Student: The target is an N-formylglutamate amidohydrolase from Alphaproteobacteria: MTEHPIVLNPEGRFPGLIVVDHAGTSTPLRFGGLGLAEHWHDTHHFCDLGVAPLARALAERLDAPVILGTVSRLVIDLNRWLDDPRSILTHAEGRLIPGNLSLSDARRKTRQDQIFWPYHATITQLWTRIAARHVDPIFFALHSCTRDFDGQRRPWDGGTIWNESPRLAHALLDALGPSGDLAFGDNQPYSGRDGVYTLDRHTWGSGHRACGFEVSNDLLKTEQGQANWSARLGGALASLAGAELHL

The starting binder is a nanobody: EVQLLESGGGEVQPGGSLRLSCAASGFTFSSHQMSWYRQAPGKQREWVSTIGPGGITQYAESVKGRFTISRDNAKNTLYLQMSSLRAEDTAVYYCATPEIYRTNVRNPEKYDYWGQGTLVTVKP

Co-folded model of the target and the binder:
């Protein structure tokens, strides 16, 4: 009954790991369902829209190991500490999530044991192998975010996420710099300085290069947008790894 | 309040050297791309060089090999080391930064904050 993540290219030659916490759209019935209308499945509250096909394209382009979460972040958020009230949301933008109300400790523990811990254990197993094989490996967390939030339009086409060290995030911005006429945030719109479970849990104190990046999801709505961003991020990540990938 | 203050301009003979500084305050300097622009009398503002938060540098073709951009994040200071100066390098030199990181570093309309400038005169 464990909900395992999807693992792509576990033996890939890219000197790093891509993790995609919010790729999942599954709401397994044994967790009680969320009690939400079907239109929620198309919202950024449900998953990081467009991120799964982008991640699959990056896995292929870079020959990179990729780990994708499979269960919706509304069931349990893989990128939050378990004692964070936002680990299992009861509301999103003022709307109730009925299936998450009044969860018993036992039901919370079931989601943690069957979804949260298997995901992070998979990351630990694969990342430990990758980090042992490479001098300066890359830990990269891929996200997307909404362009329009809380009545305001965000100006960024994408943005970096980092906490302990900006080193990889800033190098990534530089590597993306030749890519047309785009606007990027540095810890914007969401800051890793507020603490992000996946980056911090797996890389804090290690000295390894780590960051996240989020793409505005309006740029990932089409296959062409996904292809453009896989080329853009893939080229930048390949450059930072010291490999050149011709596609 | 974002402030950018250039210094180090002056008169120099052809072939000479100068080092410009730009003191920055009011923002997280280490997170920002920083650029030098210049404007000769009667001409449009011209991109000279950019340095990203990761330290990657870019140069206009006219200054490659003669100018070096650098930054000291501990001192919130941007530098431009100019050598082998020529008469056509005579201009007011500005440091600039956009509020939001921009991939199009050569478009001055993308820069939100500008210093007052420092004059560099290369004698004929």
């Amino acid at each position: 009954m464990t909900e395992h993540p999807i693992v792509l290219n576990p033996e890939g030659r890219f000197p790093g790991l891509i993790v995609v916490d919010h790729a999942g759209t599954s709401t397994p019935l044994r967790f009680g369902g969320l009690g939400l209308a079907e239109h929620w499945h198309d919202t950024h509250h449900f998953c990081d829209l467009g991120v799964a096909p982008l991640a699959r394209a990056l896995a292929e382009r870079l020959d990179a190991p990729v780990i994708l979460g499979t269960v919706s972040r509304l069931v349990i958020d893989l990128n939050r500490w378990l004692d964070d009230p936002r680990s299992i949301l009861t509301h999103a933008e003022g709307r109730l999530i009925p299936g998450n109300l009044s969860l018993s400790d036992a039901r919370r523990k079931t989601r943690q044991d069957q979804i949260f811990w298997p995901y992070h254990a998979t990351i630990t197993q694969l990342w430990t192998r990758i980090a042992a094989r490479h001098v300066d490996p890359i830990f990269f967390a891929l996200h997307s975010c909404t362009r329009d939030f809380d009545g305001q339009r965000r100006p960024w086409d994408g943005g970096t996420i980092w906490n302990e060290s900006p080193r990889l995030a800033h190098a990534l911005l530089d590597a993306l710099g030749p890519s047309g006429d785009l606007a990027f945030g540095d810890n914007q719109p969401y800051s890793g300085r507020d603490g992000v479970y996946t980056l911090d849990r797996h890389t804090w104190g290690s000295g390894h290069r780590a960051c996240g990046f989020e793409v505005s999801n309006d740029l990932l709505k089409t296959e062409q947008g996904q292809a453009n961003w896989s080329a853009r991020l893939g080229g930048a990540l390949a450059s930072l790894a010291g490999a050149e990938l011709h596609l | 309040e974002v402030q950018l203050l250039e210094s180090g301009g002056g008169e120099v003979q052809p072939g000479g050297s100068l080092r410009l500084s730009c003191a920055a305050s009011g923002f997280t300097f280490s997170s920002h791309q920083m650029s030098w622009y210049r404007q000769a009398p009667g001409k449009q503002r011209e991109w000279v060089s950019t340095i990203g938060p990761g330290g990657i540098t870019q140069y206009a073709e006219s200054v490659k090999g003669r100018f070096t951009i650098s930054r000291d994040n501990a001192k919130n200071t941007l530098y431009l080391q100019m050598s082998s100066l020529r008469a056509e390098d005579t201009a007011v030199y500005y440091c600039a930064t956009p509020e939001i990181y921009r991939t199009n570093v050569r478009n001055p309309e993308k820069y939100d904050y500008w210093g007052q400038g420092t004059l560099v005169t290369v004698k004929p």

Where does it sit?

Tutor: Against a helix, loop and strand spanning the target's His170 to Asp186, with each chain numbered sequentially. All structures and binding outcomes here come from computation, not measurement.

Student: In CDR3, what about aspartate in place of Ile100, which rests on target Pro155 and Ala183?

Tutor: Predicted binding is much weaker than for the start, and no reliable pose emerges. A charge probably suits this nonpolar patch poorly.

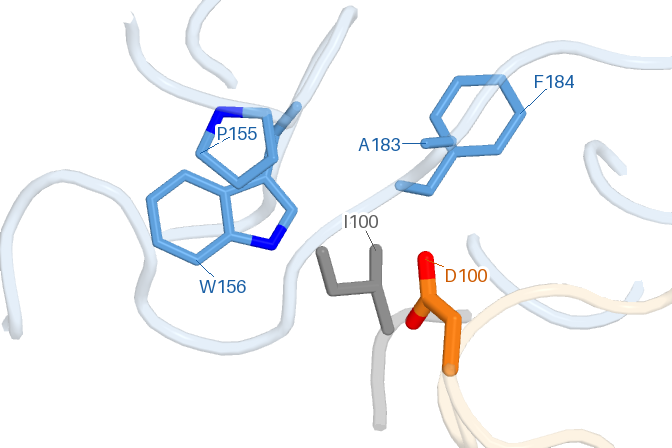
Aspartate in place of Ile100 near target Pro155 and Ala183, with the old side chain gray, the new orange and target residues blue. The close-ups each come from a single predicted structure, whose polar contacts are dashed; some don't hold up in repeat predictions, and the text doesn't count them.

Student: And serine in place of Tyr101 with glycine in place of Arg102? Tyr101 lies against target Leu173 and Phe184, hydrogen-bonding to their backbones; Arg102 grazes target Leu182 and Ala183.

Tutor: That variant ranks far worse, without a dependable pose. Losing the aromatic ring or loosening the loop could be responsible.

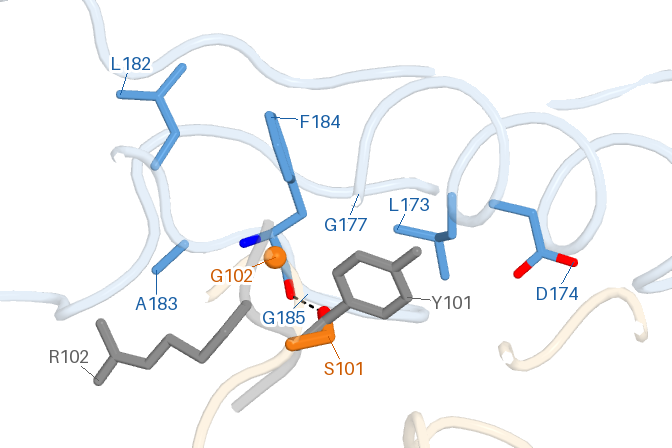
Serine and glycine in place of Tyr101 and Arg102, near target Leu173 and Phe184.

Student: What about leucine in place of Ile100, on that Pro155 and Ala183 patch?

Tutor: It outperforms the start in silico and becomes the running best. Leucine keeps both contacts and adds target Trp156, so its branching seems to fit better.

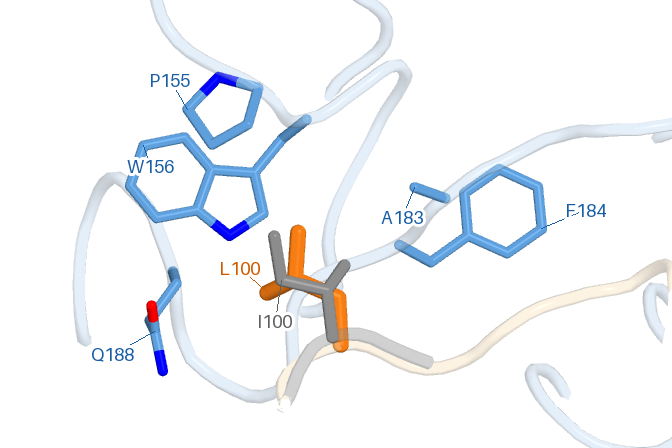
Leucine in place of Ile100, near target Pro155, Trp156 and Ala183.

Student: In CDR1, Ser31 hydrogen-bonds to target Asp186. How does asparagine in its place fare?

Tutor: It ranks far worse than the running best. Asparagine only brushes target Trp162, His170 and Asp186, and CDR3 loses some packing. The larger side chain may nudge the binder out of position.

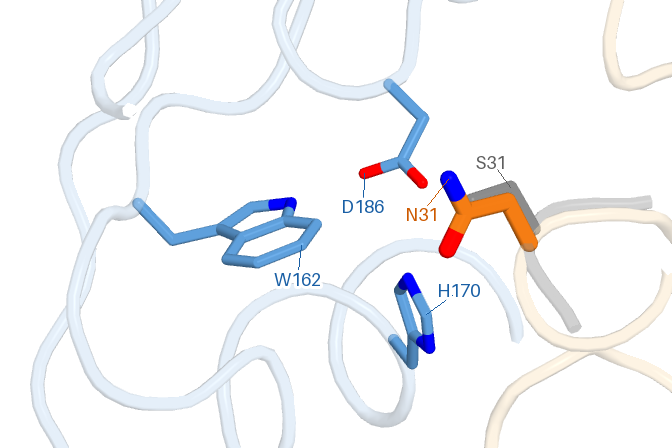
Asparagine in place of Ser31, near target Trp162, His170 and Asp186.

Student: And glycine in place of that same Ser31?

Tutor: Predicted binding is essentially unchanged, so serine stays. Glycine skims target His170 and Asp186, while binder Thr103 gains contact with target Pro178. Smallness may matter more than the hydrogen bond.

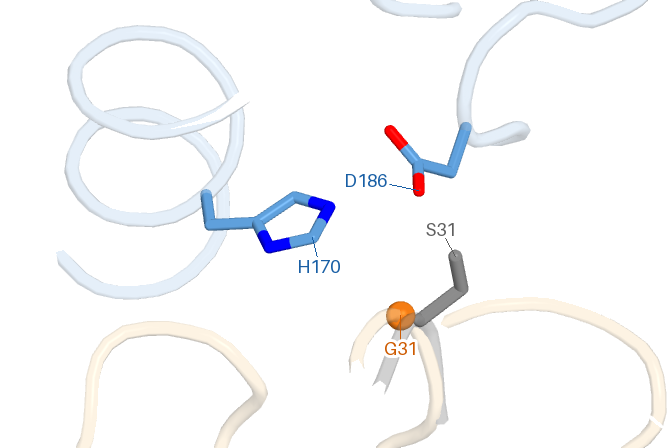
Glycine in place of Ser31, near target His170 and Asp186.

Student: What about leucine in place of neighboring Ser30, which hardly reaches target His170?

Tutor: The mutation is predicted to weaken binding sharply, leaving the pose uncertain. Serine's slim contact doesn't explain why.

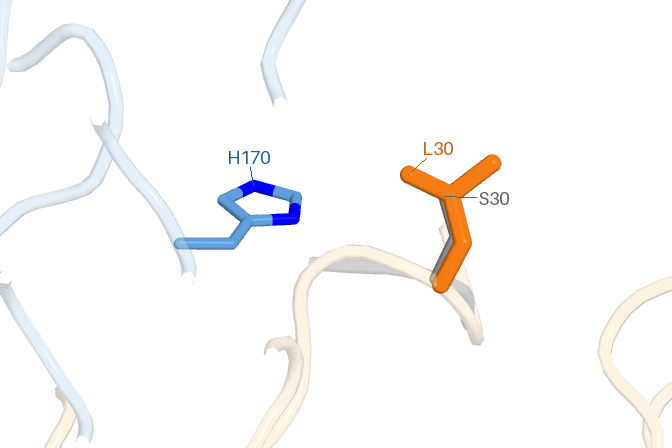
Leucine in place of Ser30, near target His170.

Student: In CDR3, Arg102 now rests on target Ala183, and Lys110 forms a salt bridge with target Asp181. Suppose leucine and histidine take their respective places?

Tutor: The pair underperforms heavily in silico, with no trustworthy pose. Removing two positive charges near an aspartate may hurt, but neither mutation can be singled out.

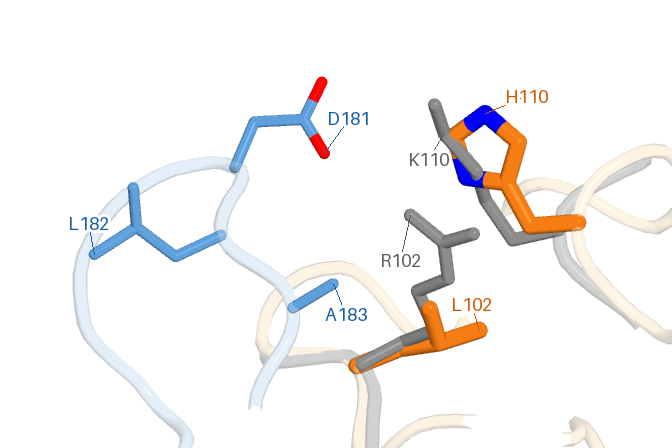
Leucine and histidine in place of Arg102 and Lys110, near target Asp181 and Ala183.

Student: And arginine in place of Tyr101, which sits against target Leu173, Gly177 and Phe184, with tyrosine in place of Asn104, which meets target Asp181?

Tutor: Predicted binding is far weaker, and the binder's placement is unclear. Arginine may be a poor substitute for the ring, or position 104 may lack room.

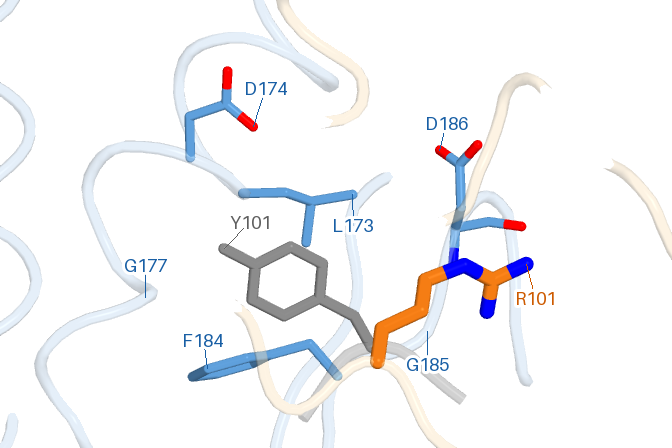
Arginine in place of Tyr101, near target Leu173, Gly177 and Phe184.

Student: What about only arginine in place of Asn104, beside that Asp181?

Tutor: It ranks much worse, with no convincing pose. Although the charges are opposite, arginine may be too bulky against this target loop.

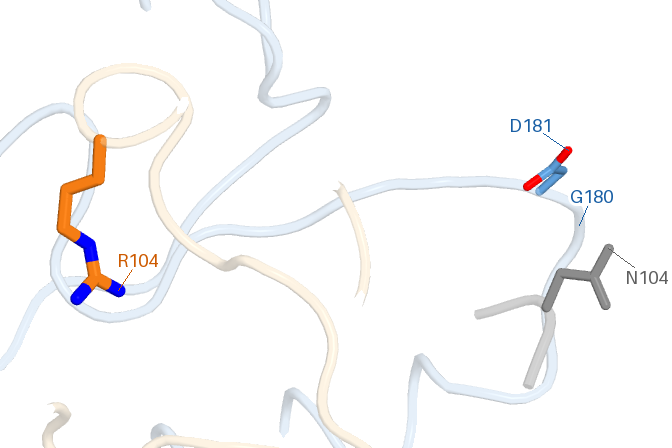
Arginine in place of Asn104, overlaid on the earlier design's pose near target Gly180 and Asp181.

Student: And tyrosine in place of Lys110, the salt-bridge partner of target Asp181?

Tutor: Predicted binding is stronger, so Tyr110 joins Leu100 in the running best. Tyrosine both hydrogen-bonds to Asp181 and lies against it, which apparently outweighs the lost charge pairing.

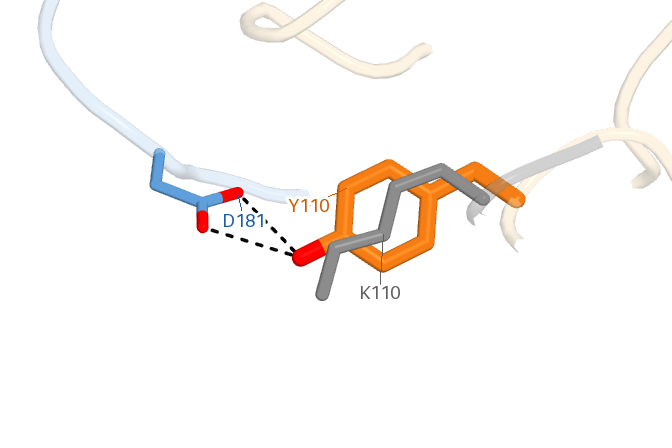
Tyrosine in place of Lys110, near target Asp181.

Student: Leu100 covers target Pro155, Trp156 and Ala183. What does glutamate in its place do?

Tutor: The variant ranks far worse and has no reliable pose. As with aspartate, burying a negative charge there is probably costly.

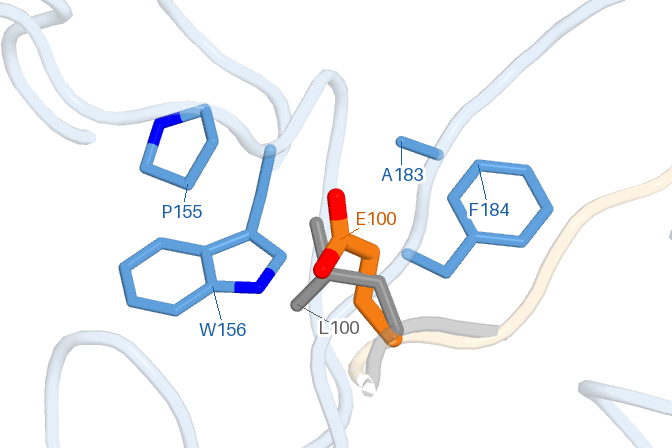
Glutamate in place of Leu100, near target Pro155, Trp156 and Ala183.

Student: And glutamate in place of Thr103? That CDR3 threonine nestles against target Gly177 and Phe184 and hydrogen-bonds to the backbone from Ser179 to Leu182.

Tutor: It is predicted to weaken binding greatly, and the pose is unresolved. The target loop seems to cradle a small hydroxyl-bearing residue; glutamate is longer and its charged end cannot donate hydrogen bonds.

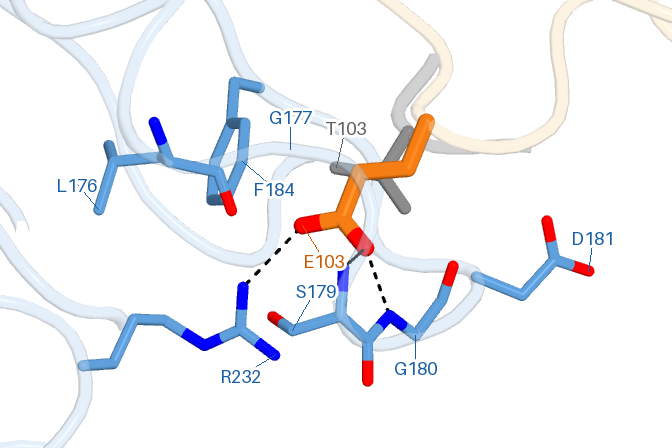
Glutamate in place of Thr103, near target Ser179, Gly180 and Asp181.

Student: What about histidine in place of Ser30, at the edge of target His170, with glutamine in place of Leu100 on the nonpolar patch?

Tutor: Together they underperform by a wide margin in silico. Histidine just grazes target Trp162 and His170; glutamine keeps target Pro155 and Trp156 but loses Ala183. Polarity on the patch could hurt, though either mutation may contribute.

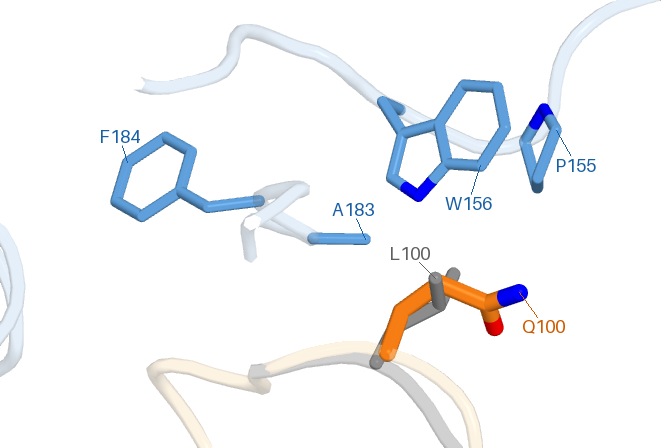
Glutamine in place of Leu100, near target Pro155, Trp156 and Ala183.

Student: In CDR2, how about leucine in place of Pro53 and alanine in place of Gly54? Proline touches target His170 and Leu173, and glycine's backbone hydrogen-bonds to target Asp174.

Tutor: Predicted binding is much stronger, and both enter the running best. Leu53 contacts target His170 and Asp186, while Ala54 meets target His170, Ala171 and Asp174. Both backbones hydrogen-bond to Asp174, as binder Tyr101 now does too. A snugger fit along the helix is plausible, with credit going to the pair.

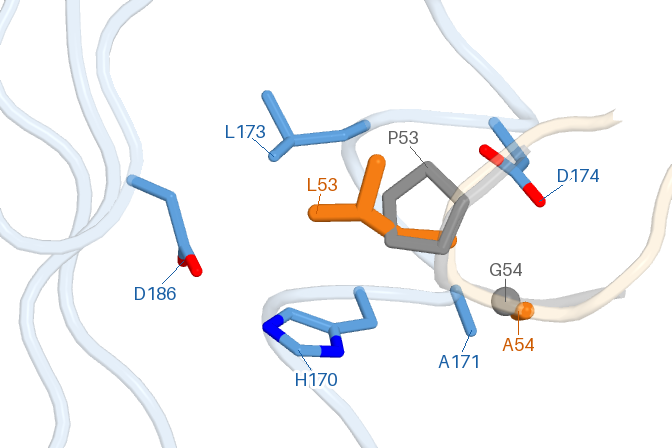
Leucine and alanine in place of Pro53 and Gly54, near target His170, Ala171, Asp174 and Asp186.

Student: Which design ranks best overall?

Tutor: The one carrying Leu53, Ala54, Leu100 and Tyr110, which ranks far better than the start and has a confidently modeled interface: EVQLLESGGGEVQPGGSLRLSCAASGFTFSSHQMSWYRQAPGKQREWVSTIGLAGITQYAESVKGRFTISRDNAKNTLYLQMSSLRAEDTAVYYCATPELYRTNVRNPEYYDYWGQGTLVTVKP

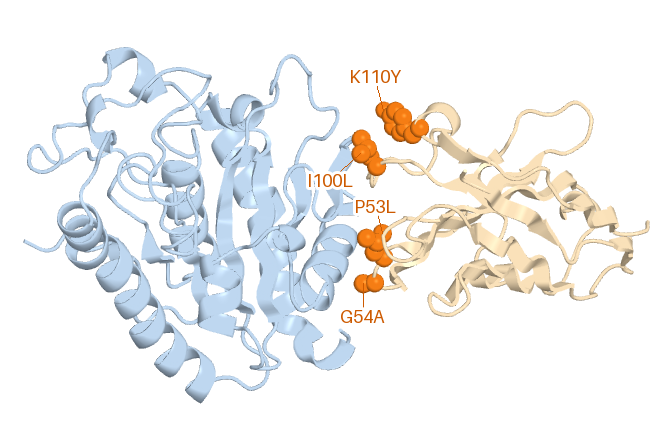
The final complex, with the target pale blue, the binder pale orange and side chains differing from the start as orange spheres.

Student: So what does this target want from a binder?

Tutor: In CDR3, the predictions favor leucine at 100 on the nonpolar patch, aromatic Tyr101 between helix and strand, compact Thr103 bonding into the target loop, and tyrosine at 110 against target Asp181. In CDR2, they favor Leu53 with Ala54 along the helix, and backbone hydrogen bonds from positions 53 to 56 to target Asp174.

They also favor keeping binder position 31 small and retaining Ser30 and Asn104; Arg102 stays too, though it changes only in paired mutations. They disfavor negative charge at 100 or 103, and bulky replacements at 30 or 104.